Side-chain changes in a minibinder against DNA polymerase III subunit chi

The target is the chi subunit of DNA polymerase III from Pseudomonadota, part of the bacterial replication machinery. Its site combines helices and loops, with aromatic and aliphatic side chains set among polar ones.

Target sequence: MTEVAFHVNLADKLGYACRLLRKAYAGGAKVLVTGQPDQLHELDRLLWQFSSTDFVPHCAATAASSANPELHAITLAASPIVLAQSTASSQHWQVLVNLGEEIPENFERFERLIELVGQAPPELSAARRRWKHYADRGYPLKKHETSAAGTNA

Starting binder, 92 residues: PSRLRKLLEKYKAEGFTKVLTLEEMKELAESVIEEVAKTDPEKAEIHSNALKKAKTPLAAAFFIYALLPYISPEDAEMVSKILVNNIKHVNQ

Folding the sequences together gives this model.
């Protein structure tokens, strides 16, 4: 049964996501990241440059203008981290990281779901609804609170 | 002709079937970055710094894949053939 963890009160959600993904990659995990297009574009940019010592390999599943569908498919399958707007064409079923405010479709197929929640009131309200959804259905739930200083090393 | 085009002609003569070493993948990536620099020097610099940290041919391949939209369609097609061969090899 999918294990669900909420990481809440994040001052810098995308910076936190970078550190989480680096740790997951170092541990050999296969990760799908869901979110809105602008969140995914900024996360993609940050992952290329956020660490002076670590390269975090990843691939965006967005509608690239690539002329080679075979290359796109094999690249997504080989990538340890995939950034996508939804789970619809996912080939990774270990870890799902959700940056968005909606319940991710097919989340129950993943071993783990990690919900990242910032500090804005609408975001908090959406996260409470998702928490209740998982709780009402009996999913194992954990909550991780971060410090107000935003230090998450 | 560009450094990228010269490398692509070399690999084309071999039928795009060579499995590249890390250093060969990095050389290809550098030549792709040089083309990107003609229109987007900031992106080229960011990617050049990241390339230094790549430790496997597969990591370098993901790097090159991300840059394909920023080079000519003809060059992108040839690079894609190289990437297909090298990513398939690792996945097998």
């Amino acid at each position: 049964m999918t294990e669900v963890a909420f990481h809440v009160n994040l001052a810098d959600k995308l910076g936190y996501a970078c550190r989480l993904l680096r740790k997951a990659y170092a541990g050999g995990a296969k990760v799908l990241v869901t979110g809105q297009p602008d969140q995914l574009h900024e996360l993609d940019r940050l992952l290329w440059q956020f660490s002076s010592t670590d390269f975090v390999p990843h691939c965006a599943a967005t509608a690239a203008s690539s002329a080679n569908p075979e290359l796109h498919a094999i690249t997504l399958a080989a990538s340890p981290i995939v950034l996508a707007q939804s789970t619809a064409s996912s080939q990774h079923w270990q870890v799902l990281v959700n940056l968005g405010e909606e319940i991710p479709e097919n989340f129950e197929r993943f071993e783990r779901l990690i919900e990242l929640v910032g500090q804005a009131p609408p975001e908090l309200s959406a996260a409470r609804r998702r928490w209740k959804h998982y709780a009402d259905r009996g999913y194992p739930l954990k909550k991780h609170e971060t410090s107000a200083a935003g230090t998450n090393a | 002709p560009s450094r990228l085009r010269k490398l692509l002609e070399k690999y084309k003569a071999e039928g795009f079937t060579k499995v590249l070493t890390l250093e060969e993948m990095k050389e290809l990536a550098e030549s792709v970055i040089e083309e990107v620099a003609k229109t987007d020097p900031e992106k080229a610099e960011i990617h050049s710094n990241a390339l230094k940290k790549a430790k496997t041919p597969l990591a370098a391949a993901f790097f090159i894949y991300a840059l394909l939209p920023y080079i000519s369609p003809e060059d992108a097609e040839m690079v894609s053939k190289i990437l297909v061969n090298n990513i398939k090899h690792v996945n097998q």

Binder helices 3, 4 and 5 face the site. Helix 3 meets target Q49, S51 and T53, helix 4 reaches from target W48 and F55 to P80, and helix 5 lies along target N68, E70, L71 and I74. All structures and effects on binding are computed predictions, not measurements. Each mutant is made from and compared with the baseline, the best design so far.

1. What does L83E, in binder helix 5, do to the ranking? Result: The mutant ranks level with the baseline, and L83 stays. Leucine rests against target L71, and glutamate does the same. Its methylene groups probably supply enough nonpolar surface to stand in for leucine, while the charged tip may remain exposed to water.

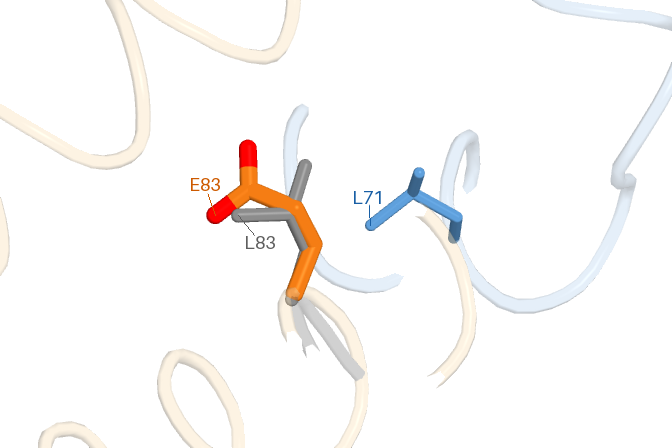
L83E beside target L71, with the old side chain in gray, the new one in orange and the target in blue. Each close-up shows one of several predicted models, with close polar atoms joined by dashes; the description keeps to bonds found in a majority of the models.

2. How does F62N, in binder helix 4, fare? Result: It scores below the baseline and is dropped. The phenylalanine ring lies against target P57, T75, A78, S79 and P80. Asparagine trades that packing for a hydrogen bond to target S79, while binder L58 picks up target A78. These gains apparently cannot replace a broad nonpolar contact.

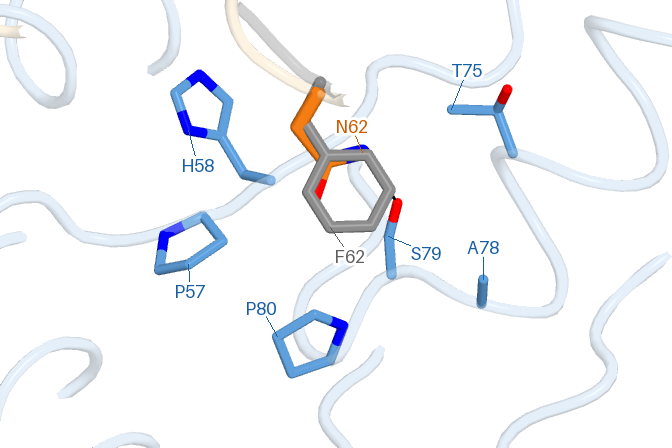
F62N among target P57, H58, T75, A78, S79 and P80.

3. Where does L58A, also in helix 4, place the binder? Result: The mutant ranks lower, so L58 is retained. Neither side chain touches the target consistently. Elsewhere, binder P69, I87 and K88 gain contacts with target A64, T75 and I74 respectively, and binder V84 loses target I74. These shifts do not clearly explain the drop, though leucine may help position the binder's helices.

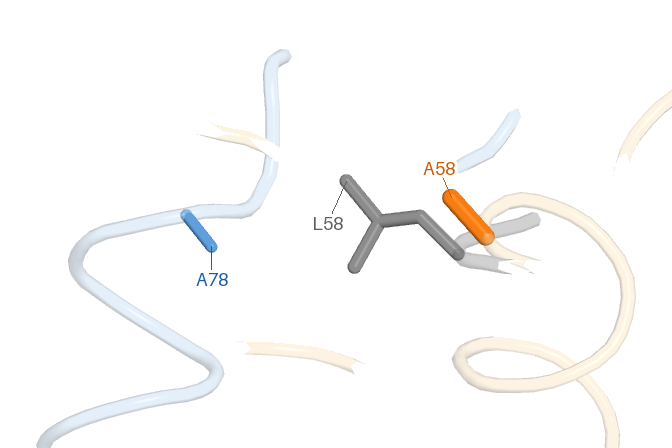
L58A shown with target A78.

4. What follows from P69N, in a binder loop? Result: The ranking hardly moves, and proline stays. It only grazes target S65, and asparagine similarly brushes target A64. With so little contact either way, this edit seems to have little to change.

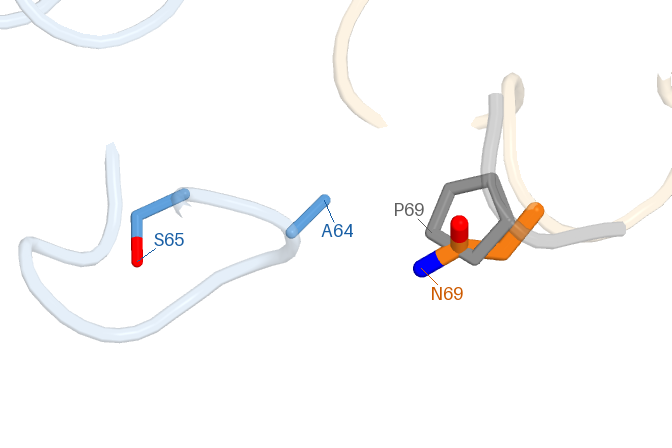
P69N near target A64 and S65.

5. How does F62A, in helix 4, compare with the baseline? Result: It ranks lower and is set aside. The ring's packing against target P57, T75, A78, S79 and P80 gives way to a faint touch on target H58. Binder K53 gains target S52 and F55, and binder L58 gains target A78, but a methyl group probably leaves too much of the ring's space empty.

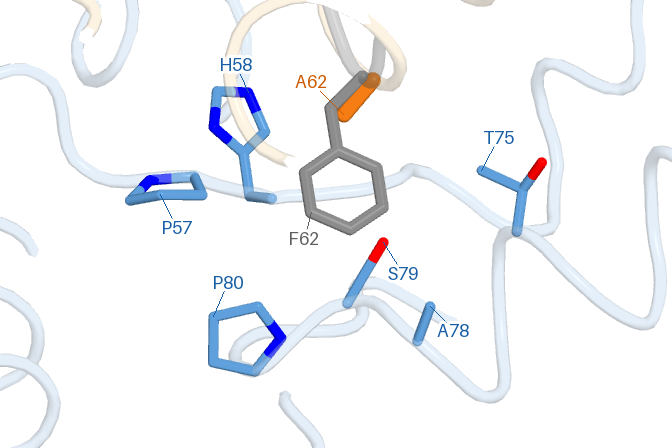
F62A surrounded by target P57, H58, T75, A78, S79 and P80.

6. What is the effect of S80A, in helix 5? Result: Mutant and baseline score about alike, and S80 remains. Both serine and alanine sit against target N68, and binder V84 adds a contact with target E70. The serine hydroxyl therefore appears dispensable here.

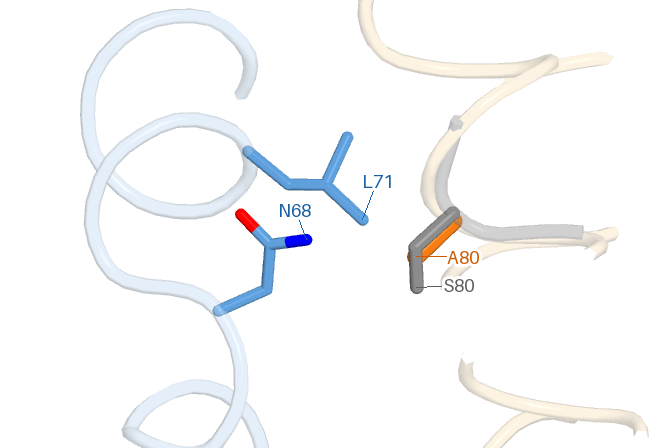
S80A alongside target N68 and L71.

7. Where does F62W, in helix 4, rank? Result: Tryptophan scores below phenylalanine, which is kept. The larger ring still meets target P57, A78, S79 and P80 but loses target T75. Taken with the asparagine and alanine mutants, this suggests that the patch selects for the size and shape of phenylalanine, and that being aromatic is not enough.

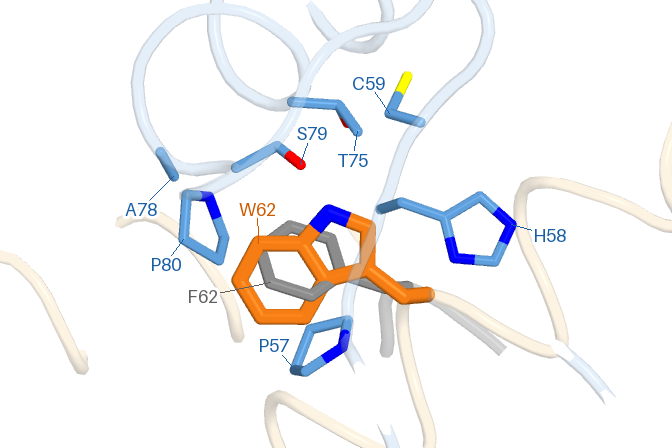
F62W with target P57, H58, C59, T75, A78, S79 and P80.

8. How does the design respond to A59S, in helix 4? Result: Its rank is essentially unchanged, and the edit is not carried forward. Alanine contacts target F55, and serine keeps that contact while also reaching target P57. There seems to be room for a small polar group, although the added contact brings no clear predicted benefit.

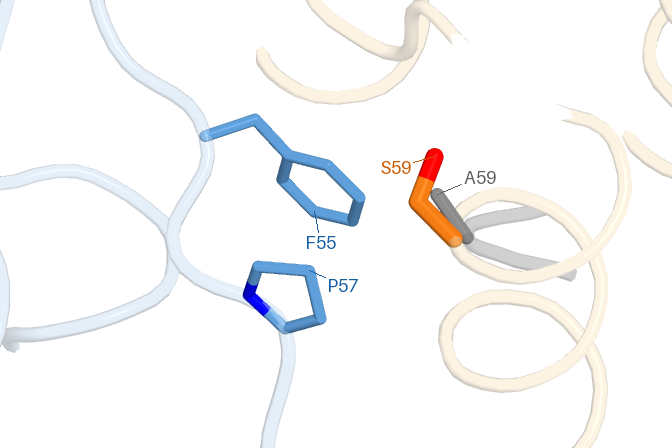
A59S next to target F55 and P57.

9. What happens with F63W, in helix 4? Result: This mutant ranks lower, leaving the baseline as it is. Phenylalanine touches both target W48 and F55, whereas tryptophan holds only W48. Binder K53 gains target S52. The bulkier ring may be too large to settle against both target aromatics at once.

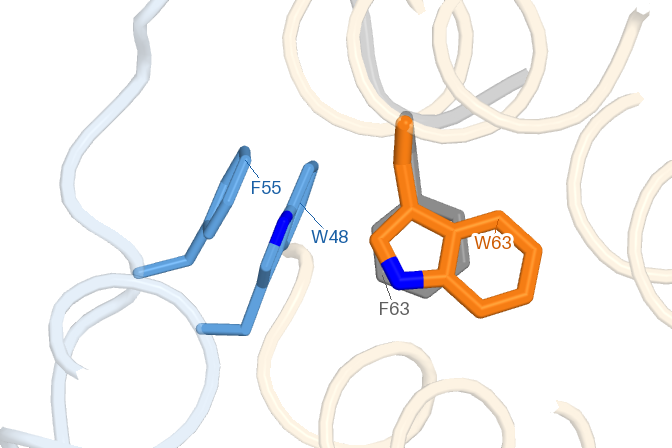
F63W facing target W48 and F55.

10. How does L83F, in helix 5, turn out? Result: It scores below the baseline and is discarded. Phenylalanine keeps leucine's contact with target L71 and adds target T75, and binder K53 gains target S52. However, neighboring binder V84 loses target L71. The ring plausibly crowds this part of the helix, gaining its own contact at a neighbor's expense.

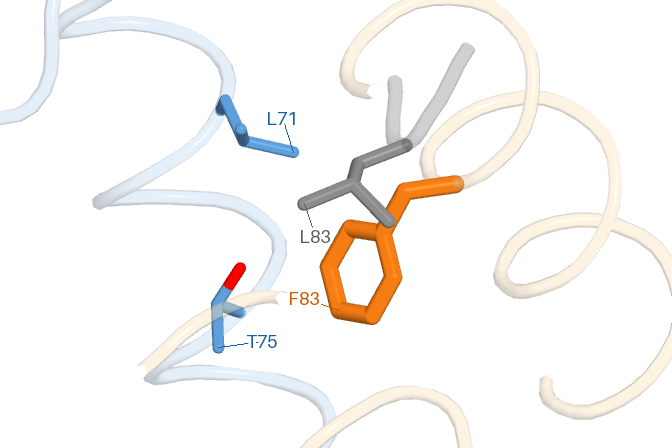
L83F beside target L71 and T75.

11. What does A50S, in helix 3, bring? Result: The two designs rank about equally, so alanine stays. It makes only glancing contact with target W48 and F55. Serine forms a hydrogen bond to the backbone of target W48, and binder K53 comes against target F55. The new bond may simply repay the cost of taking a hydroxyl out of water.

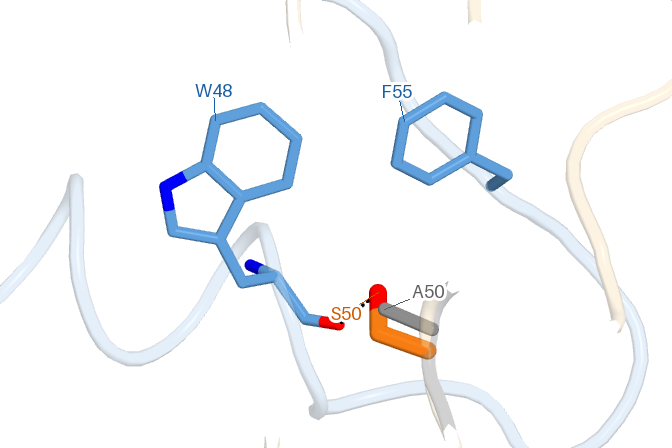
A50S near target W48 and F55.

12. Where does L83R, in helix 5, leave the design? Result: It ranks far lower, and L83 is retained. Leucine lies against target L71, but the arginine mutant cannot be placed reliably on the target, so there are no new contacts to interpret. Since glutamate is tolerated, charge as such is an unlikely cause. Arginine's length, perhaps with its positive sign, may be the difficulty.

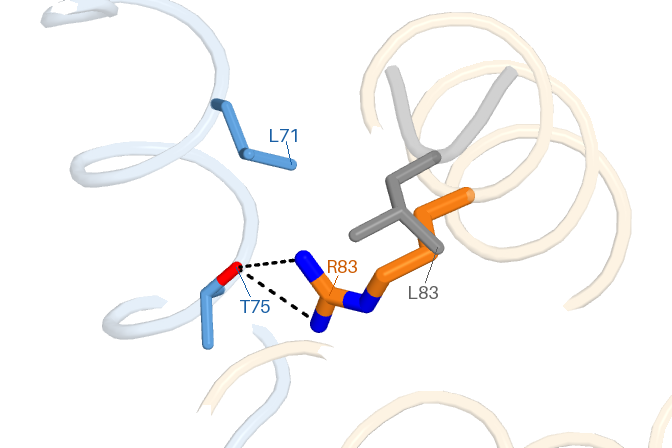
L83R shown with target L71 and T75.

13. How does K53Q, in helix 3, compare? Result: It scores on a par with the baseline and is not adopted. Lysine hydrogen-bonds to the backbone of target S51 and leans on target T53. Glutamine bonds to the backbone of target S52 instead and lies along target S52, T53, D54 and F55. This loop seems to accept either flexible hydrogen-bond donor.

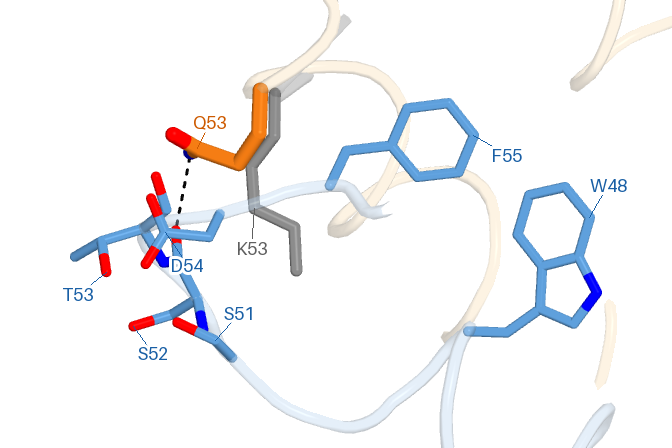
K53Q with target W48, S51, S52, T53, D54 and F55.

14. What comes of A59D, in helix 4? Result: The mutant ranks higher and becomes the baseline. Aspartate sits against target F55 just as alanine does, and binder K53 now touches F55 too. The carboxylate might help position that lysine, but the same lysine contact appears with A50S without a gain, so the contacts leave the cause unsettled.

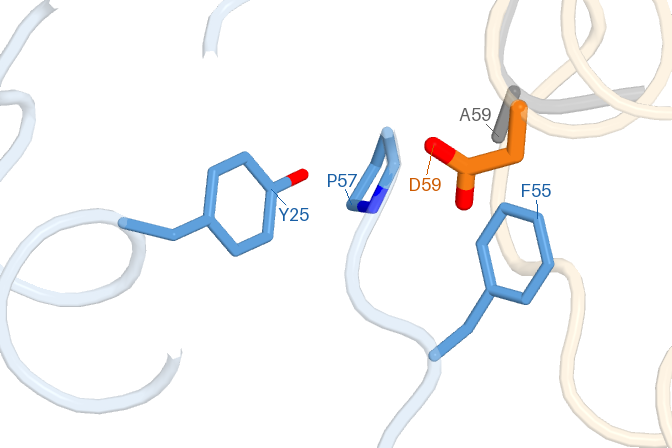
A59D shown with target Y25, F55 and P57.

15. How does N91T, near the end of helix 5, fare? Result: It scores above the baseline and is carried forward with A59D. Asparagine skims target I74 and A78, and threonine lightly touches only A78, so the contacts offer little explanation. Threonine's methyl group may suit these nonpolar neighbors better than an amide does.

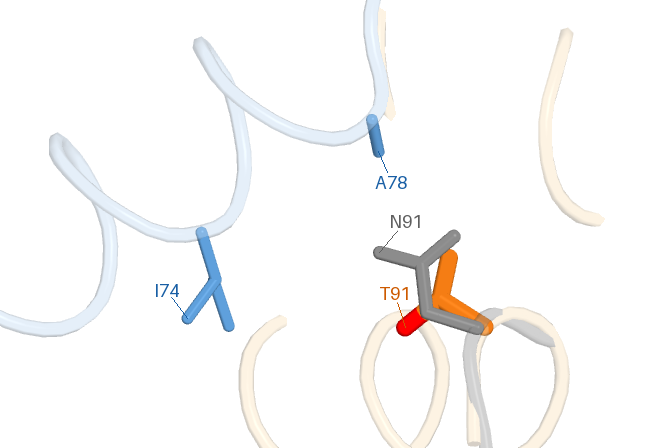
N91T near target I74 and A78.

16. What does F63V, in helix 4, do? Result: The design ranks higher, and the edit joins A59D and N91T in the baseline. Valine keeps phenylalanine's contacts with target W48 and F55. Around it, binder I46 now meets target W48, binder H47 hydrogen-bonds to the same residue, and binder A54 regains a contact with target F55 seen in the starting design. A smaller side chain probably lets these neighbors approach, which also fits the lower rank of F63W.

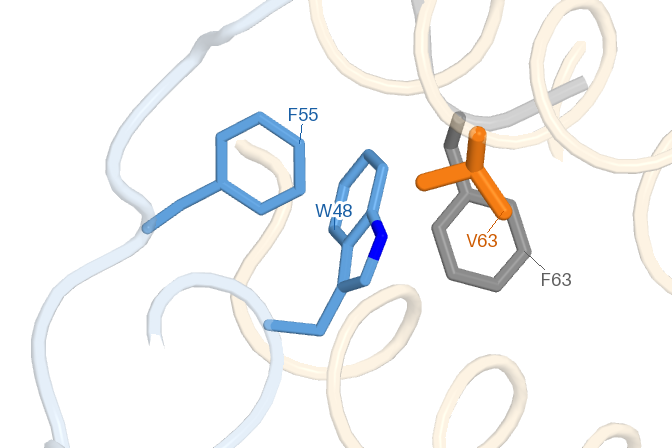
F63V facing target W48 and F55.

17. Where does the binder loop edit P69Y rank? Result: It is roughly level with the baseline, and proline remains. Proline here just brushes target A64. Tyrosine lies against target A64 and S65 and hydrogen-bonds to the S65 backbone, but binder Y65 loses its packing against target H72. The gain and the loss may cancel.

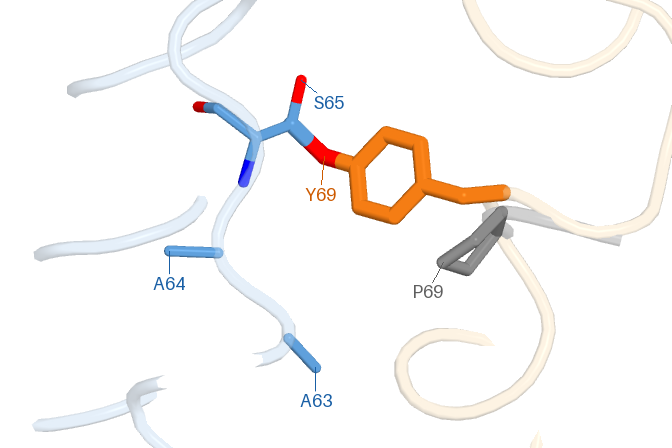
P69Y beside target A63, A64 and S65.

18. What is the outcome of S80Q, in helix 5? Result: There is no appreciable change in rank, and serine stays. Glutamine preserves the contact with target N68 and extends to target L71. As alanine is also neutral, this position appears to tolerate different lengths without rewarding the extra reach.

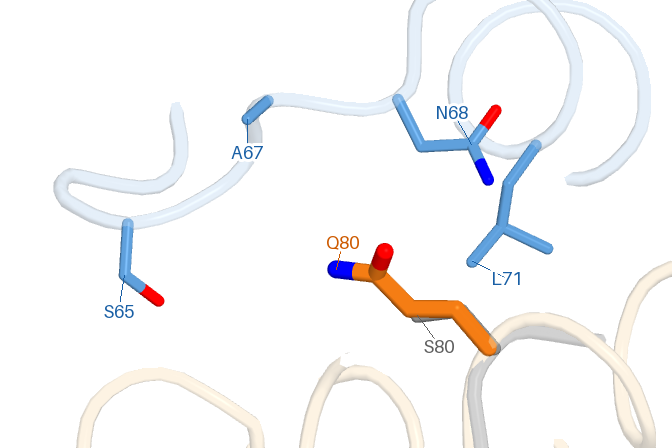
S80Q with target S65, A67, N68 and L71.

The best design carries A59D, F63V and N91T. It ranks far higher than the start, and its interface is predicted with confidence.

Final sequence: PSRLRKLLEKYKAEGFTKVLTLEEMKELAESVIEEVAKTDPEKAEIHSNALKKAKTPLDAAFVIYALLPYISPEDAEMVSKILVNNIKHVTQ

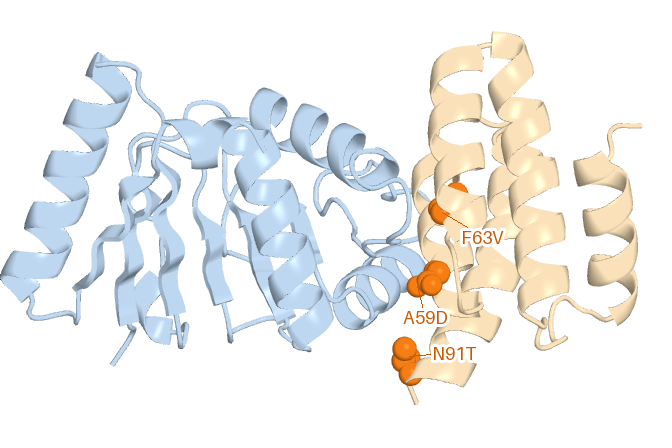
The whole final complex, with the target in pale blue, the binder in pale orange and the side chains changed by A59D, F63V and N91T as orange spheres.

Against this target, the predictions favor an interface centered on binder helix 4. Position 62 does best with phenylalanine, spread over target P57, T75, A78, S79 and P80. Position 63 favors compact valine against target W48 and F55, apparently leaving room for binder I46 and H47 to engage W48. Aspartate is preferred at 59, beside target F55, for reasons that remain uncertain. Leucine is preferred to alanine at 58, and it touches target A78 in the final complex.

On helix 5, the predictions favor threonine at 91, which rests on target A78 in the final complex, and a medium-sized side chain such as leucine at 83, against target L71. Other modelled contacts are untested by any edit: binder Y65 lies against target C59, L71 and T75 and hydrogen-bonds to target H72, binder V84 and I87 cover target I74, and binder K88 forms a salt bridge with target E70.

For predicted binding, the changes to avoid are shrinking or enlarging binder F62, trimming L58 to alanine, putting tryptophan at 63, and putting phenylalanine or especially arginine at 83. Binder positions 50, 53, 69 and 80 accept the alternatives tried, but an extra contact or hydrogen bond there does not by itself raise the rank.